Interviewer: A proline sits in a loop at this site on our target, an archaeal ArnR1-like winged helix-turn-helix domain-containing protein.

The target is: MDLEKAIMKRFLRKLINLNIWGGRHTELKNLQKALPSHLRGTKDAKKAVKSLINKGFLNIKPSTGEKHVSLNSHKKQEIYNFLEGK

The starting nanobody, numbered sequentially along its chain, is: QVQLQESGGGLVQAGGSLRLSCTTSGFTSSIEFVSWFRQAPGEEREFVGAIGRTGGSADYADSVKGRFTISRDNAKNTFYLQMNSLKTEDTAVYYCAALARSAYDISESDYYWGQGTQVTVSS

Predicted structure:
Amino acid sequence: MDLEKAIMKRFLRKLINLNIWGGRHTELKNLQKALPSHLRGTKDAKKAVKSLINKGFLNIKPSTGEKHVSLNSHKKQEIYNFLEGK
Amino acid sequence: QVQLQESGGGLVQAGGSLRLSCTTSGFTSSIEFVSWFRQAPGEEREFVGAIGRTGGSADYADSVKGRFTISRDNAKNTFYLQMNSLKTEDTAVYYCAALARSAYDISESDYYWGQGTQVTVSS
């Protein structure tokens, strides 16, 4: 499991643990708290967010300020399969 | 639980090279990534770099990019920090640390730490 994939899995587990699905949202900055502070905002952390969006696992909500994210409830099985390494 | 042990520290001249080892044991399949840190006397602990458990790409602090390389051996229990073009500013105790997955862990506070190995770079 490479570093980007490990970061992606930590992001998914944080959102699952907080029950952030569909209409529930959290700030993108709060997602970074799944990582040790020295990894927050790094290229690998940013790549991990982009990869989760590209896979359809994360929804981004437009806002006038901070971006908000939630897990895509239509991809629930695929998200759990990814966490299990399937 | 995961246990870590650093080795390979020592005295080296500026411009020289040194390779540190981090041997992991215990529940190593739970490791998500391994990080290297360093701490000079009177300074805060500084992030050096990180690599995923299976190897592959790594991320580095700006102060060491291009000079330091993190790798993993094929046996899966040892990680390396190759330090090249060493400067006196690289003098520190170097620590390896593993972040492991747990059922209840959603925070960064669950690092497992090694004891540290001293690196001294003389001019």
């Amino acid at each position: 499991m490479d570093l980007e994939k490990a970061i992606m899995k930590r992001f998914l587990r944080k959102l699952i643990n907080l029950n952030i699905w569909g209409g529930r949202h959290t700030e993108l900055k709060n997602l970074q708290k799944a990582l040790p502070s020295h990894l927050r905002g790094t290229k690998d952390a940013k790549k991990a967010v982009k990869s989760l969006i590209n896979k359809g696992f994360l929804n981004i909500k437009p806002s006038t300020g901070e971006k908000h994210v939630s897990l895509n409830s239509h991809k629930k099985q695929e998200i759990y399969n990814f966490l299990e390494g399937k | 639980q995961v246990q870590l042990q650093e080795s390979g520290g020592g005295l080296v001249q500026a411009g020289g090279s040194l390779r540190l080892s981090c041997t992991t044991s215990g529940f190593t399949s739970s490791i998500e990534f391994v990080s290297w840190f360093r701490q000079a006397p009177g300074e805060e602990r500084e992030f050096v770099g990180a690599i995923g458990r299976t190897g592959g790409s790594a991320d580095y602090a700006d102060s060491v990019k291009g000079r330091f390389t993190i790798s993993r051996d094929n046996a899966k229990n040892t990680f390396y920090l190759q330090m090249n073009s060493l400067k006196t500013e690289d003098t520190a105790v170097y620590y390896c640390a593993a972040l492991a997955r747990s059922a209840y862990d959603i925070s960064e506070s669950d690092y497992y730490w090694g004891q540290g190995t001293q690196v001294t770079v003389s001019s």

How are its edits judged?

Designer: Structures and binding effects alike are computed, not measured. Each mutant is compared with the parent sequence, the best design so far.

Interviewer: True or false: glutamate in place of Phe33, isoleucine in place of Gly55 and asparagine in place of Asp59 would outperform the parent sequence.

Designer: False, it is predicted to underperform badly. In CDR1, Phe33 rests against the target's Leu3, Pro36 and Leu39. In CDR2, Gly55 grazes the target's N-terminus and Asp59 lies against its Asp44. The mutant has no reliable pose, and no edit can be singled out.

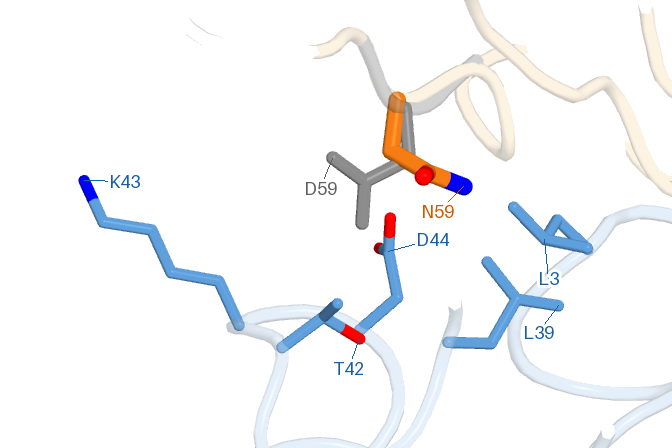
Asparagine (orange) in place of Asp59 (gray), overlaid on the earlier pose, with target residues including Lys43 and Asp44 in blue. Here and below, any dashes link polar atoms that lie close in one sampled model; the text follows the consensus of the predictions, so the two can differ.

Interviewer: Do glutamates in place of Leu99 and Arg101, with proline in place of Glu108, make a better binder?

Designer: No, a worse one is predicted. These CDR3 residues originally meet the target's Arg10 and Pro36, Arg13, and Arg40, respectively. The new arrangement is too uncertain to explain the loss.

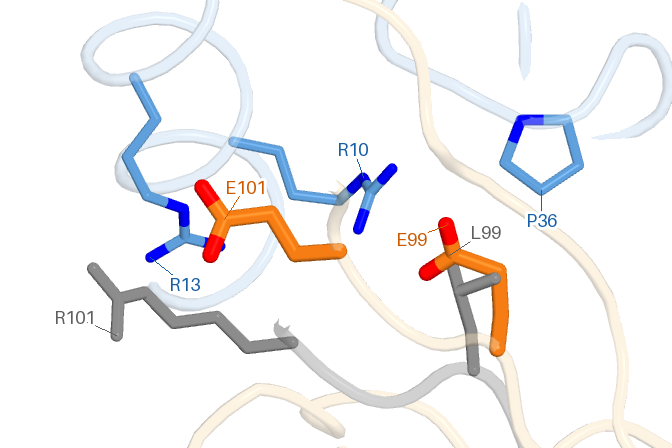
Glutamates in place of Arg101 and Leu99, overlaid on the earlier pose, with target Arg10, Arg13 and Pro36.

Interviewer: Could proline in place of Phe33 cost the binder some grip?

Designer: Yes, the predicted grip loosens greatly, leaving no dependable pose. Proline probably cannot cover the target's hydrophobic patch as the aromatic ring does, and may distort the backbone.

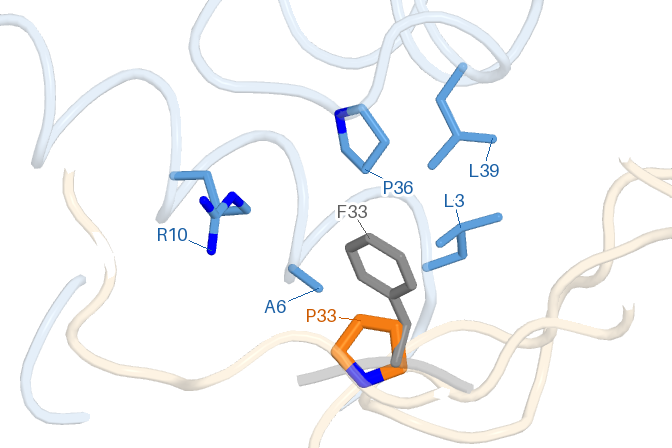
Proline in place of Phe33, overlaid on the earlier pose, with target Leu3, Pro36 and Leu39.

Interviewer: True or false: glutamate in place of Arg101, isoleucine in place of Ala103 and proline in place of Ile106 weaken binding.

Designer: False, predicted binding is far stronger, and this becomes the parent sequence. Glu101 turns a like-charge encounter with target Arg13 into a salt bridge. Position 103, previously unengaged, gains a backbone hydrogen bond to target Arg10. Pro106 settles against the target's Leu35 and Pro36, whereas isoleucine only skims the surface. This mutant alone cannot divide the credit.

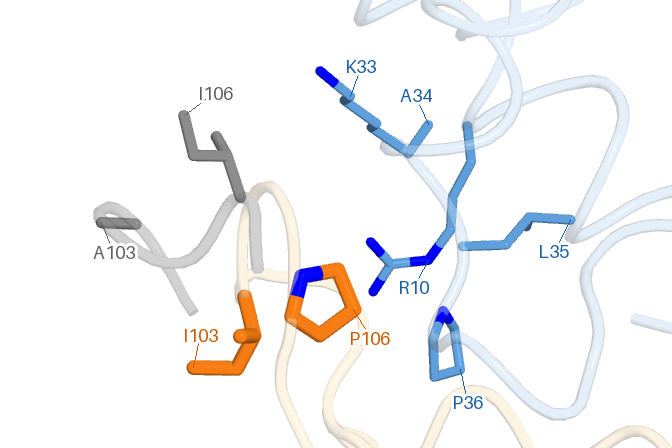
Proline in place of Ile106 and isoleucine in place of Ala103, with the old binder overlaid on the new pose, and target Arg10, Leu35 and Pro36.

Interviewer: Would you expect valine in place of Ile103 to destabilise the complex?

Designer: No, predicted stability stays about the same. The hydrogen bond to target Arg10 persists, presumably because it uses the backbone. Ile103 stays.

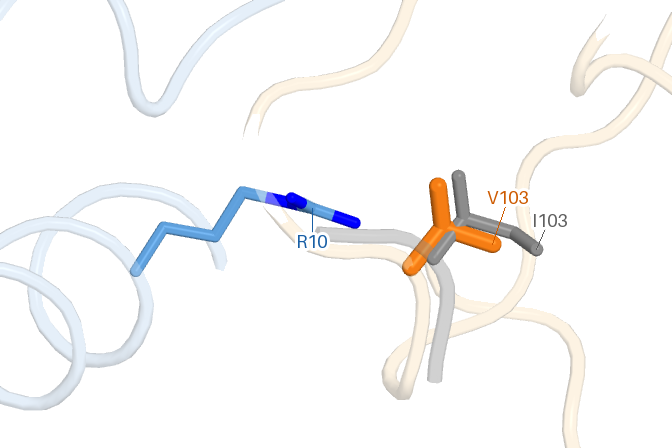
Valine in place of Ile103, with target Arg10.

Interviewer: True or false: alanine in place of Ile103 would outperform the parent sequence.

Designer: False, they roughly tie in the predictions. The binder's Tyr104 takes over the backbone bond to target Arg10, while Glu101 loses its salt bridge. Neither that bridge nor the isoleucine seems essential, though the parent sequence is kept.

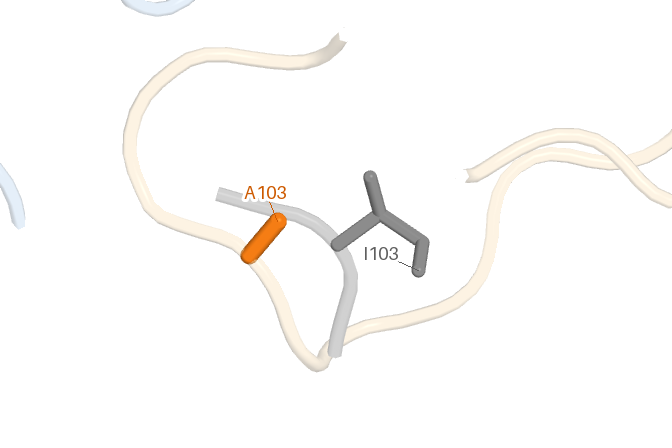
Alanine in place of Ile103, with no target residue near enough to draw.

Interviewer: Does isoleucine in place of Leu99 make a better binder?

Designer: No, a far worse one is predicted, with no trustworthy pose. Leucine lies against target Pro36, and branching closer to the backbone may spoil that fit despite similar hydrophobicity.

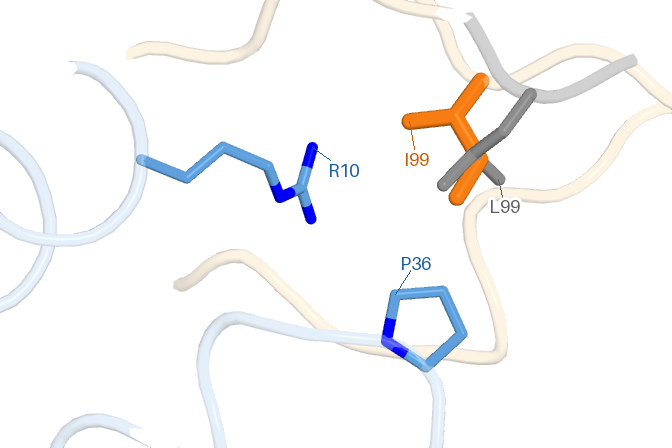
Isoleucine in place of Leu99, with target Arg10 and Pro36.

Interviewer: Could threonine in place of Gly52, in CDR2, cost some grip?

Designer: Yes, the modelled grip loosens sharply. Glycine only brushes the target's N-terminus, while threonine hydrogen-bonds to its Met1 backbone and touches Leu3. However, the binder's Glu32, Phe33 and Thr54 lose their packing against target Ala6, Pro36 and Met1, respectively. The added bulk seems to displace its neighbours.

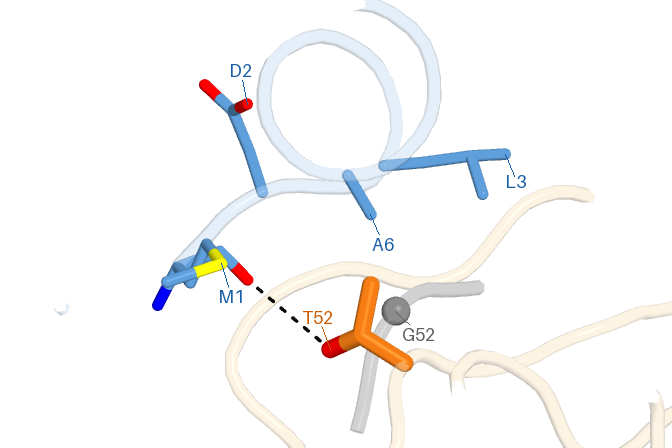
Threonine in place of Gly52, with target Met1, Asp2, Leu3 and Ala6.

Interviewer: True or false: isoleucine in place of Tyr111 weakens binding.

Designer: True, predicted binding is far weaker and the pose uncertain. This CDR3 tyrosine leans on the target's Pro36 and His38 and hydrogen-bonds to that histidine. Isoleucine offers neither ring nor hydroxyl, which may explain the loss.

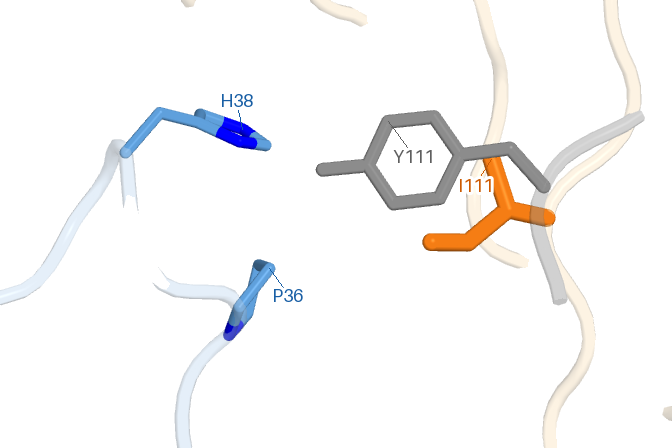
Isoleucine in place of Tyr111, overlaid on the earlier pose, with target Pro36 and His38.

Interviewer: Would you expect histidine in place of Arg53, asparagine in place of Asp59 and tyrosine in place of Asp105 to destabilise the complex?

Designer: Yes, severe destabilisation is predicted. Position 53 loses its backbone bond to target Met1. Asn59 avoids repelling target Asp44 and hydrogen-bonds to it, but gives up bonds to the target backbone there. In CDR3, Tyr105 trades a salt bridge with target Lys14 for a hydrogen bond and packing. Any of these could contribute.

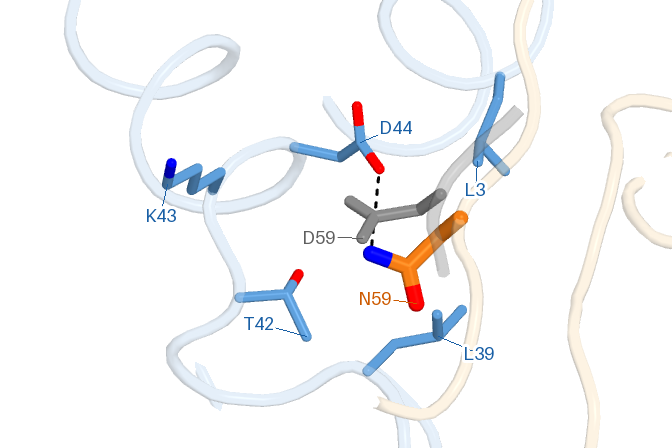
Asparagine in place of Asp59, with target Leu39, Thr42, Lys43 and Asp44.

Interviewer: True or false: alanine in place of Tyr111 would outperform the parent sequence.

Designer: False, it is predicted to fall far behind and cannot be placed reliably. A methyl group probably cannot span the target's Pro36 and His38 as tyrosine does.

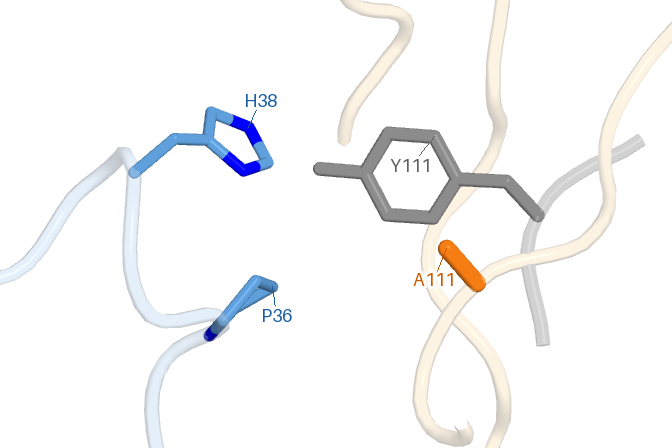
Alanine in place of Tyr111, with target Pro36 and His38.

Interviewer: Does threonine in place of Pro106 make a better binder?

Designer: No, a much worse one is predicted, without a settled pose. Proline's fit against the target's Leu35 and Pro36, its stiffening of CDR3, or both, appear important.

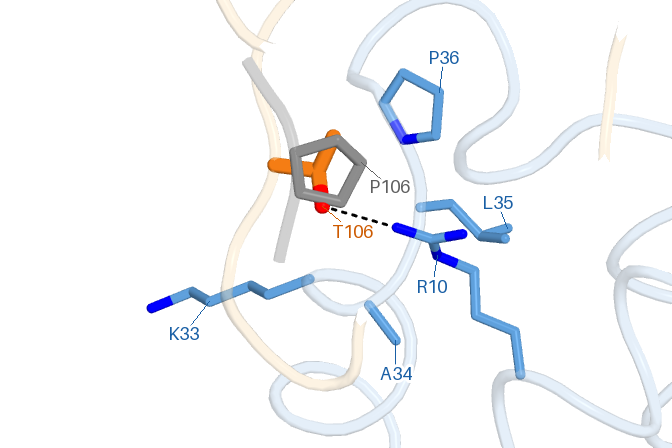
Threonine in place of Pro106, with target Ala34, Leu35 and Pro36.

Interviewer: Could aspartate in place of Thr54 cost some grip?

Designer: No, the predicted grip tightens, and this becomes the parent sequence. Aspartate keeps threonine's contacts with target Met1 and adds a backbone-to-backbone hydrogen bond there. Its bond to target Asp2 goes, as does Asp59's to the target's Lys43 backbone. Negative charge may suit the nearby amino terminus, though the contacts do not establish that.

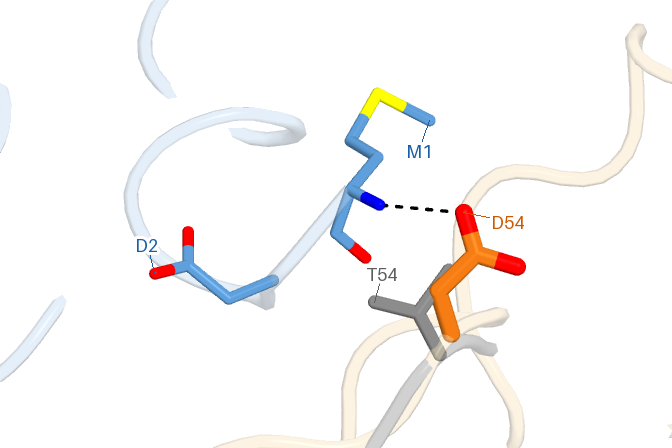
Aspartate in place of Thr54, with target Met1 and Asp2.

Interviewer: True or false: isoleucine in place of Ser57 weakens binding.

Designer: True, it is predicted to weaken greatly. This CDR2 serine scarcely reaches the target's Leu3, Lys43 and Asp44. Isoleucine might crowd that spot, but without a credible pose the cause stays open.

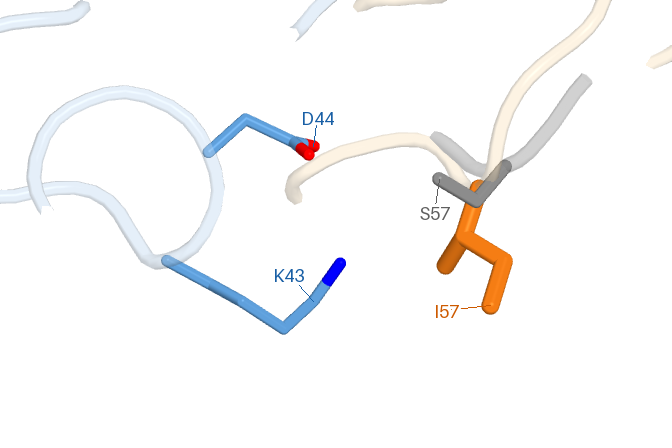
Isoleucine in place of Ser57, overlaid on the earlier pose, with target Lys43 and Asp44.

Interviewer: Would you expect tyrosines in place of Phe33 and Asp54, with serine in place of Gly55, to destabilise the complex?

Designer: Yes, the modelled complex is far less stable and its geometry unclear. Added bulk could disturb Phe33's hydrophobic seat or CDR2's bonds to target Met1, but the effects cannot be separated.

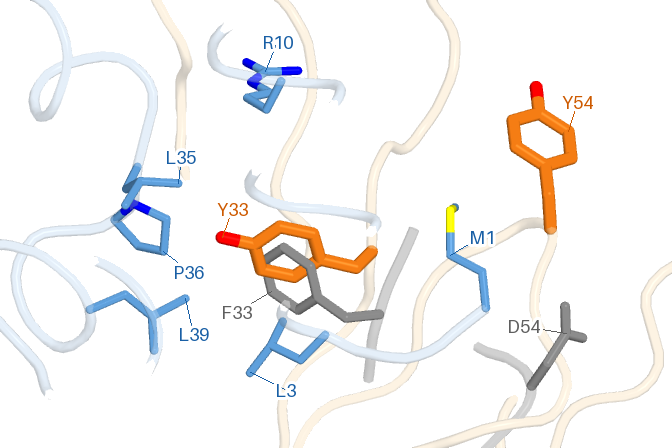
Tyrosines in place of Phe33 and Asp54, with target Met1, Leu3, Pro36 and Leu39.

Interviewer: True or false: serine in place of Ile103, histidine in place of Asp105 and tryptophan in place of Pro106 would outperform the parent sequence.

Designer: False, it is predicted to do far worse. Ser103 exchanges packing against target Arg13 and Asn17 for a backbone bond to Arg10. His105 loses the salt bridge to target Lys14. Trp106 still covers the target's Leu35 and Pro36 and bonds to the Lys33 backbone, but leaves Ala34. Lost charge pairing or loop rigidity may be responsible.

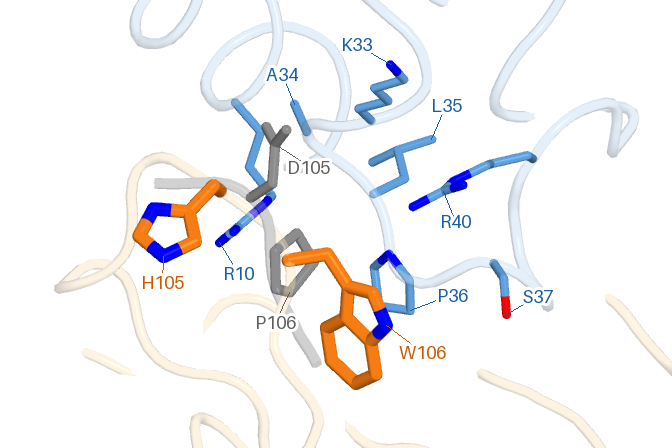
Tryptophan in place of Pro106 and histidine in place of Asp105, with target Lys33, Ala34, Leu35 and Pro36.

Interviewer: Does histidine in place of Tyr111 make a better binder?

Designer: No, a far worse one is predicted. Histidine loses hold of the target's Pro36 and His38, the binder shifts, and Asp54 loses a hydrogen bond to target Met1. A smaller, more polar ring apparently cannot stand in for tyrosine.

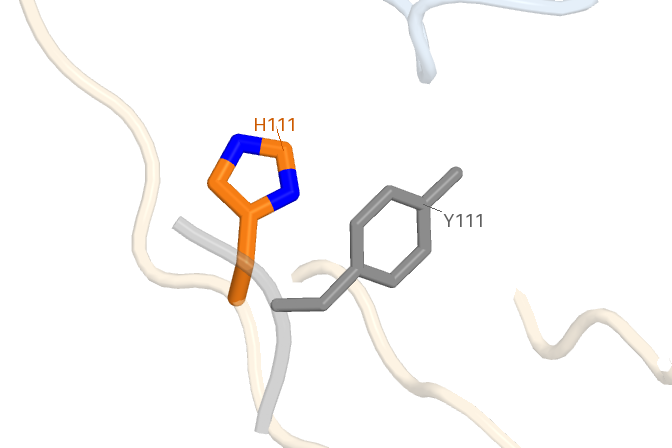
Histidine in place of Tyr111, with the old binder overlaid on the new pose and no target residue near enough to draw.

Interviewer: Which design comes out best overall?

Designer: The one carrying Asp54, Glu101, Ile103 and Pro106, predicted to bind far better than the start, with a confidently modelled interface.

Its sequence is: QVQLQESGGGLVQAGGSLRLSCTTSGFTSSIEFVSWFRQAPGEEREFVGAIGRDGGSADYADSVKGRFTISRDNAKNTFYLQMNSLKTEDTAVYYCAALAESIYDPSESDYYWGQGTQVTVSS

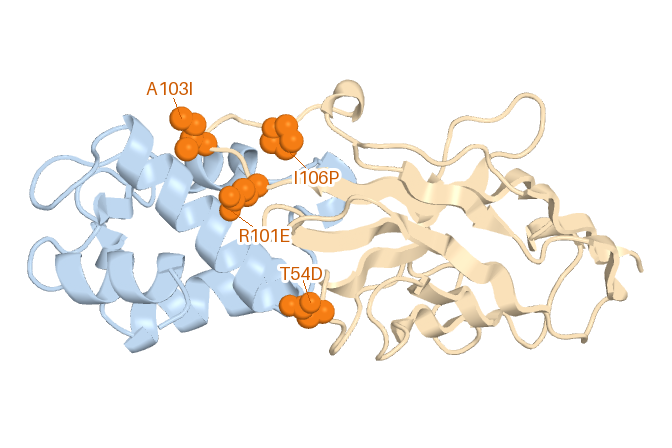
The whole final complex, with the target pale blue, the binder pale orange and the changed side chains as orange spheres.

Interviewer: What does this target want from a binder?

Designer: The predictions favor a close hydrophobic fit around the target's Pro36, supplied by the binder's Phe33, Leu99, Pro106 and Tyr111. That tyrosine and the framework's Phe37 and Phe47 also surround target His38. The target's basic Arg10, Arg13 and Lys14 are met by acidic Glu32, Glu101 and Asp105, although Glu101's bridge looks dispensable. Aspartate is favored at binder position 54, beside target Met1, while position 103 tolerates isoleucine, valine or alanine.

They disfavor added bulk at the binder's Gly52 and Ser57, and reshaping the side chains around the target's proline, even by as little as isoleucine in place of leucine.